The target is a bacterial glutaredoxin, a small protein that carries out thiol-disulfide exchange. The site lies across its helices and neighboring loops, where aromatic side chains sit among acidic and basic ones.

Target sequence: MQKVVIYTKPDCPYCADAKELFTKKGVQFEEIQVDKNPEKLQEMVKLSNRRSVPQIFINNKSIGGFEELSKLATSGELDTLLKTE

The starting binder, an antibody Fv: VH: EVQLLESGGGLVQPGGSLRLSCAASGFTFNIKSMSWVRQAPGKGLEWVSSISALTSKTYYADSVKGRFTISRDNSKNTLYLQMNSLRAEDTAVYYCARSGFFGSRSDRYNWVWGQGTTVTVSS VL: QAVLTQPASLSASPGASASLTCTLRSGFDVGLYDIYWYQQKPGSPPQYLLRYASDLDKQQGSGVPSRFSGSKDASANAGILLISGLQSEDEADYYCMIFRGNDMVFGGGTKLTVL

Folding the sequences together gives this model.
């Protein structure tokens, strides 16, 4: 099972869309909200080199944000990535 | 260059229906959240409805729930708003808007607004 | 009560600065929201100006002059749009917006007059 982590904020429509995508695919994910946890925001920035949400990680590898997730989803590569160890 | 072009507005009696269209070009339509925002004559901006990019989940302002339906056809790069049971207070210019948000890099996407299409609901 | 409150009008002289406020209702903390700003000239659609969450998390719209900038005043629970070096073409209506969940919430708008 691939480990999915999503860094988010409340009131973020692209964050909501990303979570819904994984939910519809039957994929469990860990959500890390950065708005009330400065340590988690710094962690996200360190791991992704980006300050914007969402940021998506699969097996501890940065996928990027919503644009990158969307490209993987529409190309079919996301399904492959979720099945690969 | 990014363009949004609305159409389908007009004069309609209360209780009537209209279908608005928004033709999109110059960007990858299927990965963008899309919205309708309206402006009554002499008034401010009011959000009407949004549809999410990947999952096509729909969201509505309370004032239009049950009467309006947002949809998209990604093969035609077109956003729709089906408006039923129209009321005088629905009279407005209706704008199509592409939600601007970047996920992985600074300033990749701006918000984009169309020119608007006018809906008048009058007896 | 309105979620976002903007003064109905503001006047300023050419070359001066204008500070447009967008005050969040009690129960909302401006520090937790991205504040979006739009300009609308008569007869035209709105145009995106900028988004501000913090000095390290902000975005200027394409082609928007750097004399437009965002900030926040935490003590007033408000987002701020600053326009410096005012020019006559800056005369317009200005709207702020936040996301509340997936809903877009607009302020009532401020009419800026450049005299």
């Amino acid at each position: 099972m691939q480990k999915v982590v999503i860094y988010t904020k409340p009131d973020c429509p692209y964050c909501a869309d990303a979570k819904e995508l994984f939910t519809k695919k039957g994929v469990q994910f860990e959500e890390i909200q950065v708005d009330k946890n400065p340590e988690k925001l710094q962690e996200m920035v360190k791991l992704s080199n980006r300050r914007s949400v969402p940021q998506i990680f699969i097996n501890n590898k940065s996928i990027g944000g919503f644009e990158e997730l969307s490209k993987l989803a529409t190309s079919g590569e996301l399904d492959t990535l979720l099945k690969t160890e | 260059e990014v363009q949004l072009l609305e159409s389908g507005g007009g004069l309609v009696q209360p209780g009537g229906s209209l279908r608005l269209s928004c033709a999109a070009s110059g960007f990858t339509f299927n990965i963008k959240s899309m919205s309708w925002v309206r402006q009554a004559p002499g008034k401010g901006l009011e959000w009407v409805s949004s549809i999410s990019a990947l999952t096509s989940k729909t969201y509505y302002a309370d004032s239009v729930k049950g009467r309006f339906t947002i949809s998209r056809d990604n093969s035609k790069n077109t956003l729709y708003l089906q408006m039923n049971s129209l009321r005088a207070e629905d009279t407005a210019v209706y704008y199509c808007a592409r939600s601007g948000f970047f996920g992985s890099r600074s300033d990749r996407y701006n918000w984009v607004w169309g020119q608007g299409t006018t809906v008048t609901v009058s007896s | 009560q309105a979620v976002l409150t903007q003064p109905a009008s503001l006047s300023a002289s050419p070359g001066a600065s204008a500070s447009l406020t967008c005050t969040l209702r009690s129960g909302f903390d401006v520090g937790l929201y991205d504040i979006y700003w739009y300009q609308q000239k008569p007869g035209s659609p709105p145009q995106y100006l900028l988004r501000y969450a913090s000095d390290l998390d902000k975005q200027q719209g394409s082609g928007v002059p750097s004399r437009f900038s965002g900030s926040k005043d935490a003590s007033a629970n408000a987002g701020i749009l600053l326009i410096s070096g005012l020019q006559s073409e800056d005369e317009a209506d200005y709207y702020c917006m936040i996301f509340r969940g997936n809903d877009m919430v607009f302020g009532g708008g401020t009419k800026l007059t450049v005299l």

Binder residues are marked HC (heavy chain) or LC (light chain) and numbered sequentially along each chain, while unmarked residues belong to the target. All structures and outcomes here are a model's predictions, with nothing measured in an experiment.

At the start, the heavy chain loops cover Tyr14, Asp17, Phe66 and Ser70, and the light chain meets Lys9, Asp11, Pro13 and Arg51. Each step edits the best design so far.

Step 1, LC Y33D, makes the design less likely to bind, by the model. The tyrosine in CDR-L1 rests against Asp11. Aspartate gives up that packing and puts one negative charge beside another, which probably accounts for the loss. The tyrosine stays.

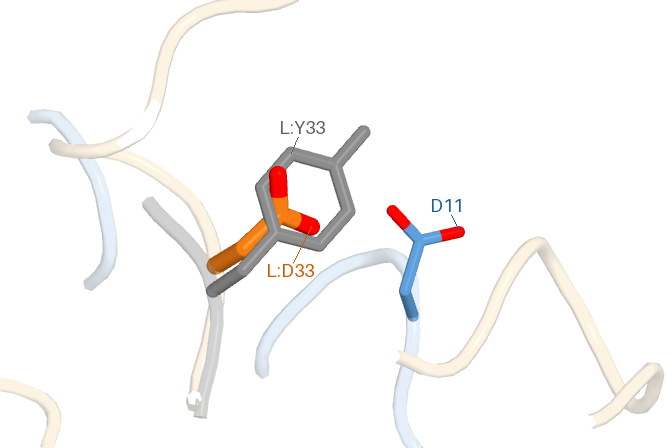
LC Y33D beside Asp11, with the old side chain in gray, the new one in orange and the target in blue. The close-ups each come from a single predicted structure, whose polar contacts are dashed; only those that persist from model to model count as bonds in the text.

Step 2 combines HC G103S, LC G101R and LC N102I, and the calculation strongly disfavors it. Beforehand, HC Gly103 and LC Gly101 make backbone hydrogen bonds to Ser52 and Asp11 respectively, while LC Asn102 grazes Pro13 and Ala16. Afterward, the model cannot place the binder reliably. The glycine positions may lack room for side chains, though no single edit can be blamed.

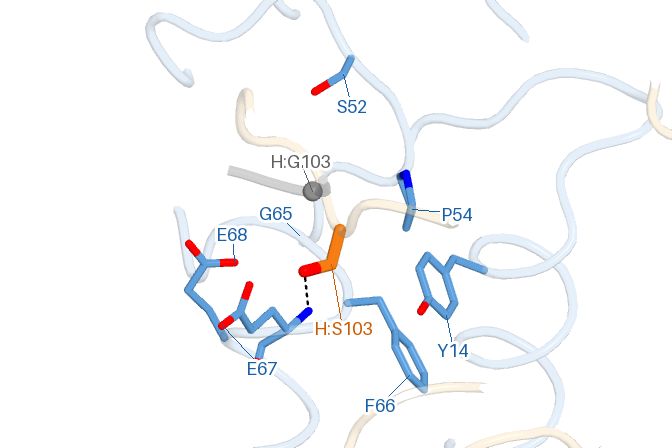
HC G103S with Tyr14, Ser52, Phe66 and Glu67.

Step 3, HC S99Q, is favored by the calculation. Serine at this CDR-H3 position hardly reaches Tyr14, whereas the glutamine residue makes a backbone hydrogen bond to it. The longer side chain may help seat the loop, even though some Asp17 contacts and the salt bridge from LC Asp57 to Lys9 disappear. The edit carries forward.

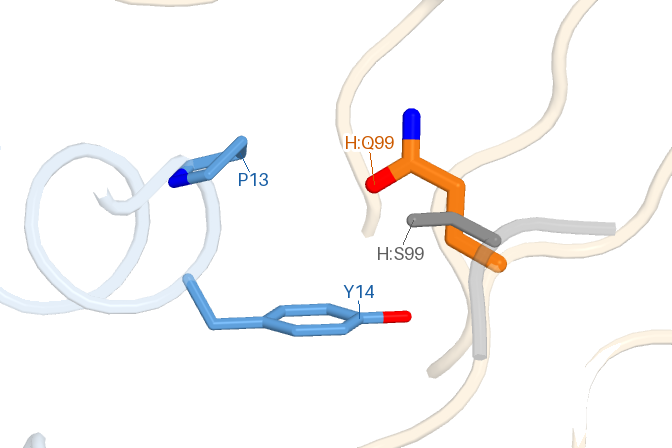
HC S99Q next to Pro13 and Tyr14.

In step 4, HC I31N, LC L56Q and LC D57Q leave the prediction about level. HC Asn31 adds a hydrogen bond to the existing packing on Ser70. LC Gln56 largely lets go of Arg51, while LC Gln57 bonds to that residue's backbone and touches Leu41. Gains and losses may cancel, and the edits are dropped.

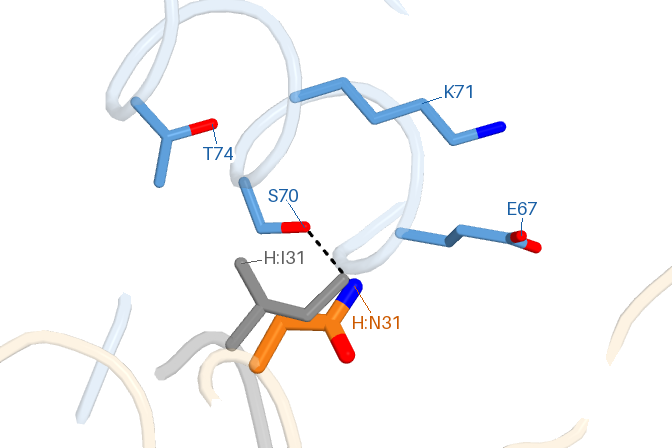
HC I31N among Glu67, Ser70, Lys71 and Thr74.

Step 5, HC I31R, is neither favored nor disfavored. Arginine keeps isoleucine's contact with Ser70, extends along Lys71 and hydrogen bonds to Thr74. The extra reach brings no evident benefit, so isoleucine remains.

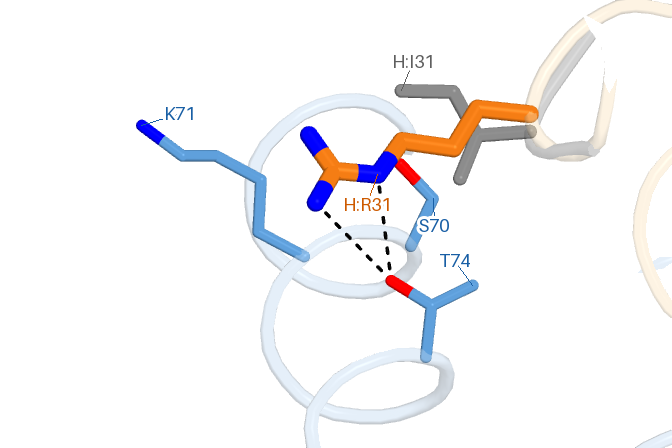
HC I31R with Ser70, Lys71 and Thr74.

With HC S33D in step 6, binding becomes far less likely, by the model. This CDR-H1 serine lies against Tyr14 and hydrogen bonds to Asp17. Aspartate would face Asp17 with a like charge, a plausible reason that no dependable binding arrangement emerges.

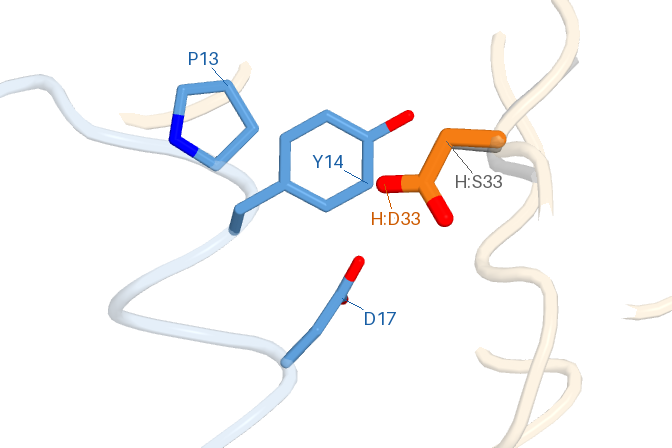
HC S33D near Pro13, Tyr14 and Asp17.

Step 7 is HC F101K, which the calculation disfavors. The phenylalanine in CDR-H3 spans Tyr14, Phe66 and Glu67, but lysine holds on to Tyr14 alone. A broad ring seems to suit this aromatic patch better than a flexible charged chain, even with a glutamate nearby.

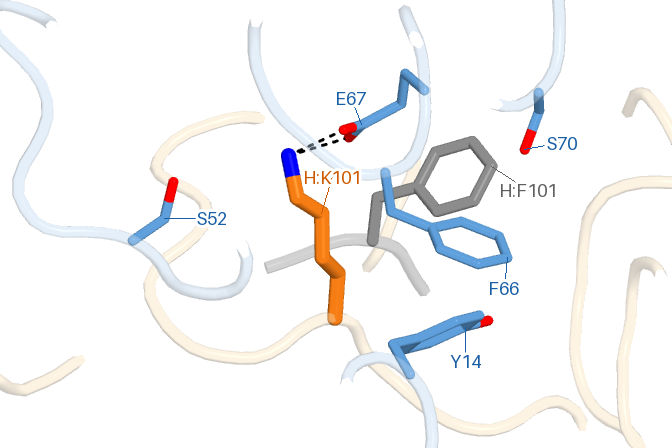
HC F101K with Tyr14, Phe66 and Glu67.

HC A53W, step 8, is heavily disfavored. The alanine in CDR-H2 tucks its methyl group against Phe66, and with tryptophan the model finds no convincing complex. The space is probably too tight for so large a ring.

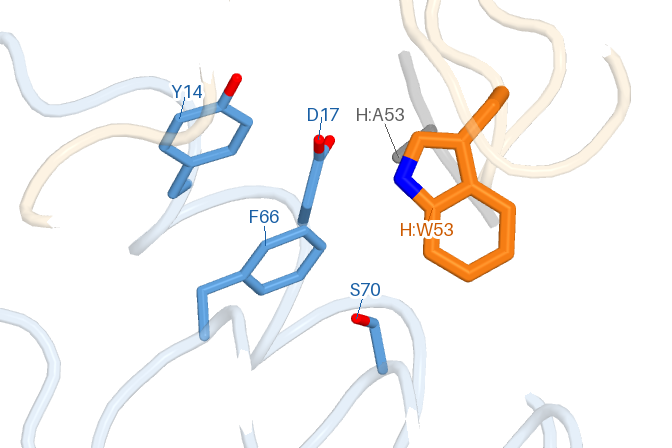
HC A53W amid Tyr14, Asp17, Phe66 and Ser70.

Step 9 brings HC L54I, HC S104I and HC R105N, and the model rates the result less likely to bind. HC Leu54 touches Leu21, Phe66 and Ser70, whereas isoleucine retains only Ser70. The hydrogen bond from HC Ser104 to Glu67 also goes. These losses may outweigh both the removal of a positive charge near Arg50 and new salt bridges elsewhere.

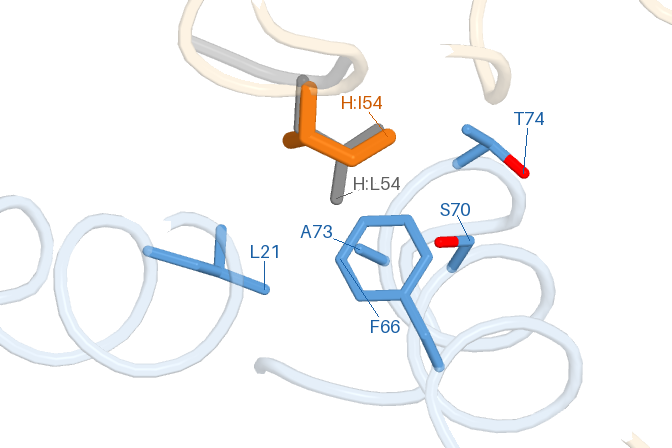
HC L54I beside Leu21, Phe66 and Ser70.

Step 10, HC S33R, makes the design more likely to bind, by the model. Arginine preserves serine's contacts with Tyr14, packs against Pro13 and hydrogen bonds to its backbone, and turns the hydrogen bond with Asp17 into a salt bridge. Together with the aspartate result, this suggests that the position rewards a charge opposite to that of Asp17. The edit joins HC S99Q in the best design so far.

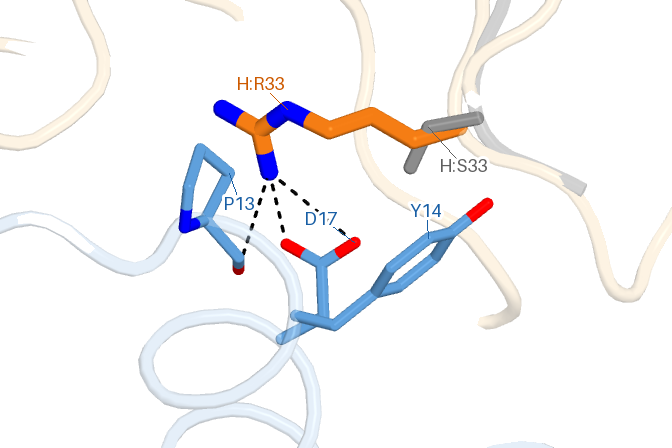
HC S33R near Pro13, Tyr14 and Asp17.

In step 11, HC S52K, HC R105F and LC F99I are strongly disfavored as a group. HC Lys52 forms salt bridges with Asp17 and Glu20, HC Phe105 meets Arg51, and LC Ile99 stays on Pro13. However, the binder shifts, and HC Arg33, HC Ala53 and HC Leu54 lose contacts with Pro13, Asp17 and Leu21 respectively. The new salt bridges apparently cannot make up for the disturbed fit.

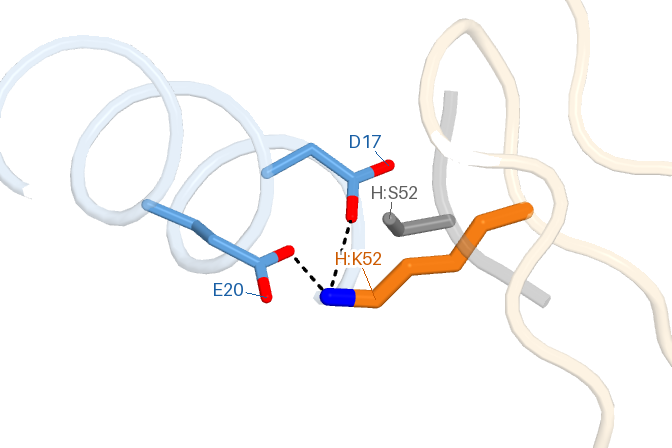
HC S52K with Asp17 and Glu20.

LC D57S, step 12, makes little difference to the calculation. The CDR-L2 aspartate is by now paired with Lys9 again, and serine makes no lasting contact. That salt bridge seems dispensable, but the edit is not kept.

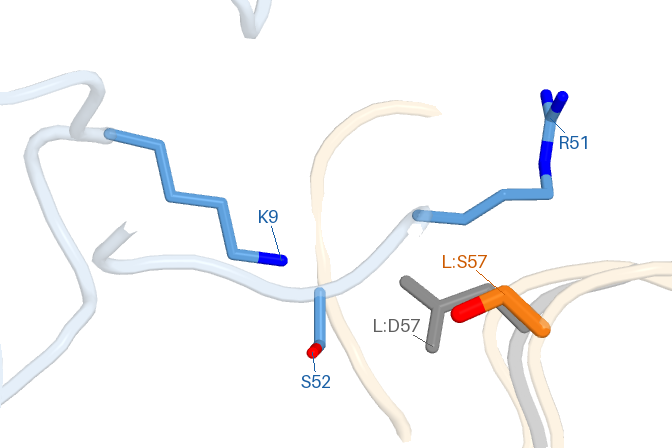
LC D57S near Lys9, Arg51 and Ser52.

Step 13 applies HC Q99S, LC R100D and LC N102K, leaving the design much less likely to bind, by the model. HC Ser99 keeps the backbone hydrogen bond to Tyr14 but loses glutamine's packing there. LC Asp100 brings a negative charge close to Asp11, and LC Lys102 settles against Ala16. Lost packing and charge repulsion could both contribute.

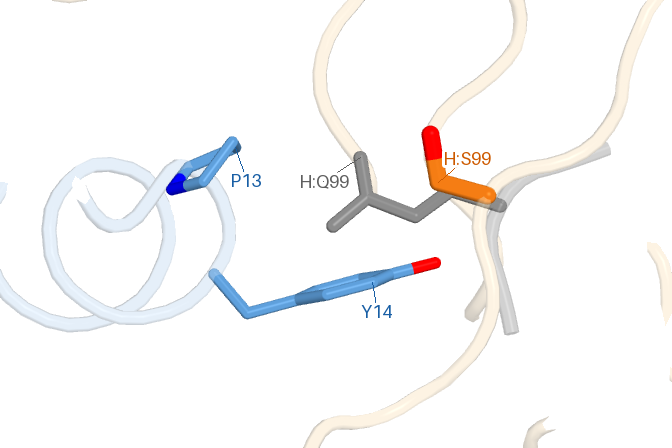
HC Q99S next to Pro13 and Tyr14.

After LC Y33K in step 14, predicted binding is about as likely as before. Lysine lies against Asp11 as tyrosine does and adds a salt bridge. The position thus accepts a ring or a positive charge more readily than the aspartate of step 1. Tyrosine is retained.

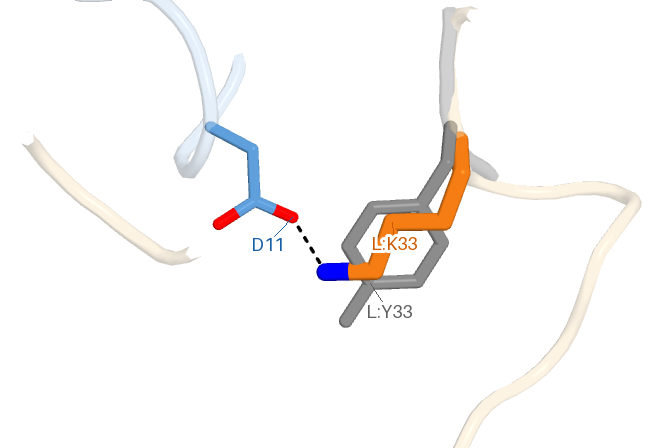
LC Y33K beside Asp11.

Step 15 groups HC R33L, HC T55Y and HC F102Y, and the calculation disfavors the set. HC Leu33 still covers Pro13 and Tyr14, but cannot supply arginine's salt bridge to Asp17 or its bond to the Pro13 backbone. HC Tyr55 loses threonine's contact with Glu20, and HC Tyr102 only skims Ser52, where phenylalanine packed. Losing the arginine is a likely cause, though it is not isolated here.

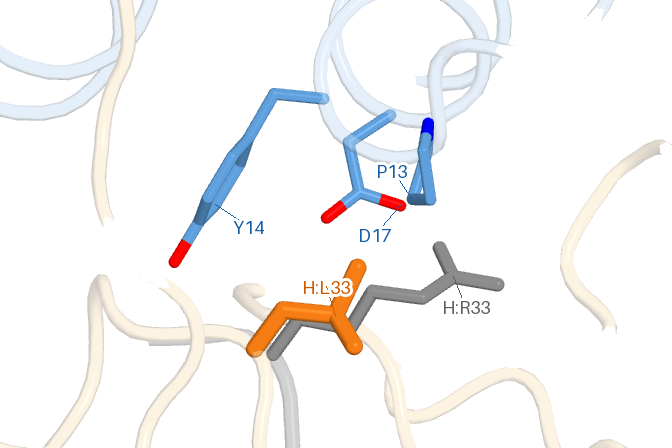
HC R33L with Pro13, Tyr14 and Asp17.

HC L54V, HC S104Y and LC D57W, in step 16, lower the modelled likelihood of binding. LC Trp57 trades the Lys9 salt bridge for broad packing on Leu41, Met44 and the loop from Arg51 to Val53, and HC Tyr104 reaches Arg50. Meanwhile, the shorter HC Val54 misses Phe66, and HC Arg33 loses its bond to Pro13. Those contacts may matter more than the added surface.

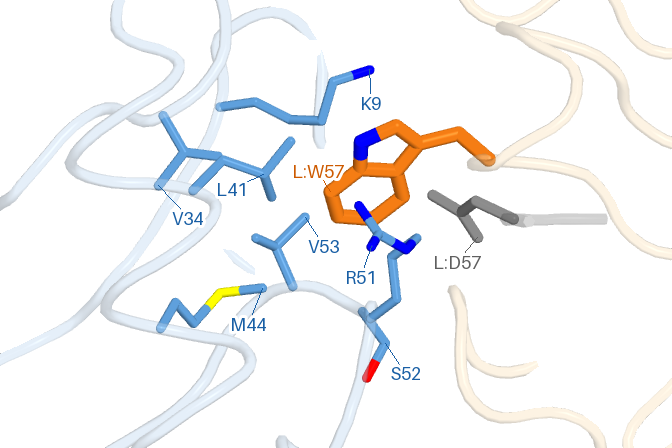
LC D57W among Lys9, Leu41, Met44 and Arg51.

Step 17 introduces HC N30I, HC Q99M and HC F102P, a combination the calculation favors. HC Met99 keeps glutamine's contacts with Tyr14 and adds packing on Pro13. HC Pro102 leans on Tyr14 and makes a backbone hydrogen bond to Ser52, while HC residue 30 only brushes Thr74 before and after. A closer nonpolar fit around Pro13 and Tyr14 may explain the gain, but the credit belongs to the group, and all three edits carry forward.

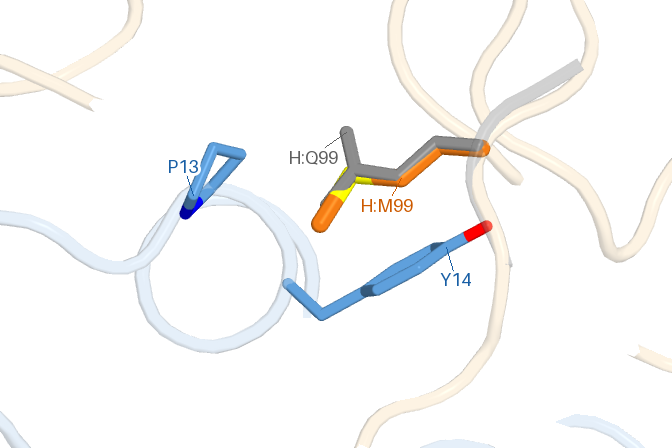
HC Q99M next to Pro13 and Tyr14.

Step 18, with HC I31R, HC M99Q and HC Y109N, comes out about even in the model. HC Arg31 again reaches Lys71 and Thr74, HC Gln99 gives up Pro13, and HC Asn109 replaces packing on Glu67 with a hydrogen bond. The changes may offset one another, and none is adopted.

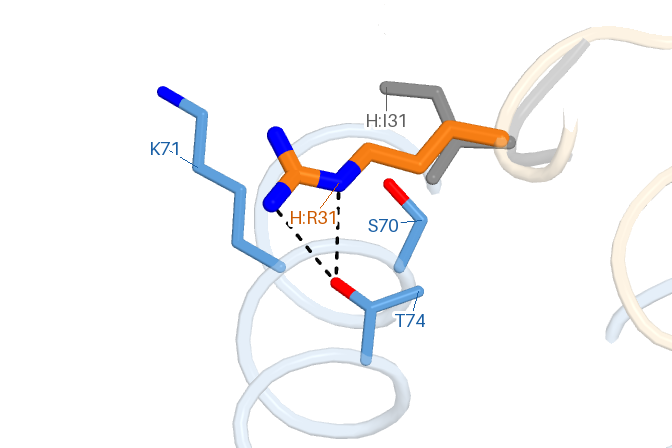
HC I31R alongside Ser70, Lys71 and Thr74.

The best design overall comes from step 17 and differs from the start by HC N30I, HC S33R, HC S99M and HC F102P. By the model, it is far more likely to bind than the start, and its interface is predicted with confidence.

Final design: VH: EVQLLESGGGLVQPGGSLRLSCAASGFTFIIKRMSWVRQAPGKGLEWVSSISALTSKTYYADSVKGRFTISRDNSKNTLYLQMNSLRAEDTAVYYCARMGFPGSRSDRYNWVWGQGTTVTVSS VL: QAVLTQPASLSASPGASASLTCTLRSGFDVGLYDIYWYQQKPGSPPQYLLRYASDLDKQQGSGVPSRFSGSKDASANAGILLISGLQSEDEADYYCMIFRGNDMVFGGGTKLTVL

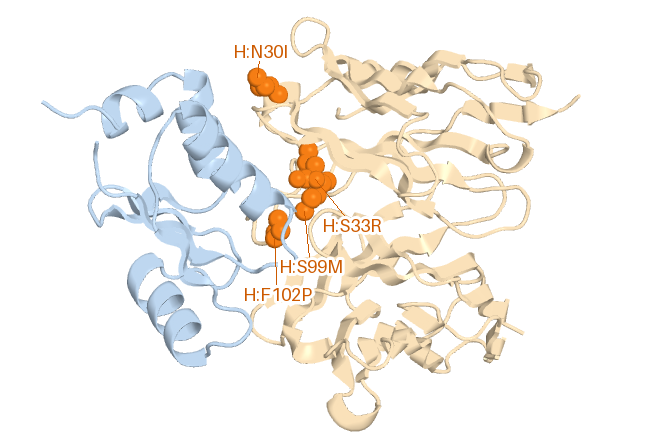
The whole final complex, with the target in pale blue, the binder in pale orange and side chains that differ from the start as orange spheres.

The predictions favor a binder centered on Pro13, Tyr14 and Asp17. The clearest preferences, each backed by a single edit, are arginine at HC 33 to pair with Asp17, a side chain longer than serine at HC 99, phenylalanine at HC 101 across Tyr14 and Phe66, and a small residue at HC 53. Grouped edits suggest, less firmly, leucine at HC 54, methionine or glutamine at HC 99, proline at HC 102, and glycine at HC 103 and LC 101. HC 31 and LC 57 appear more forgiving.

The predictions argue against acidic side chains facing Asp11 or Asp17, against bulk in the tight space by Phe66, and against new contacts that come at the cost of the heavy chain's fit around Pro13, Asp17 and Phe66.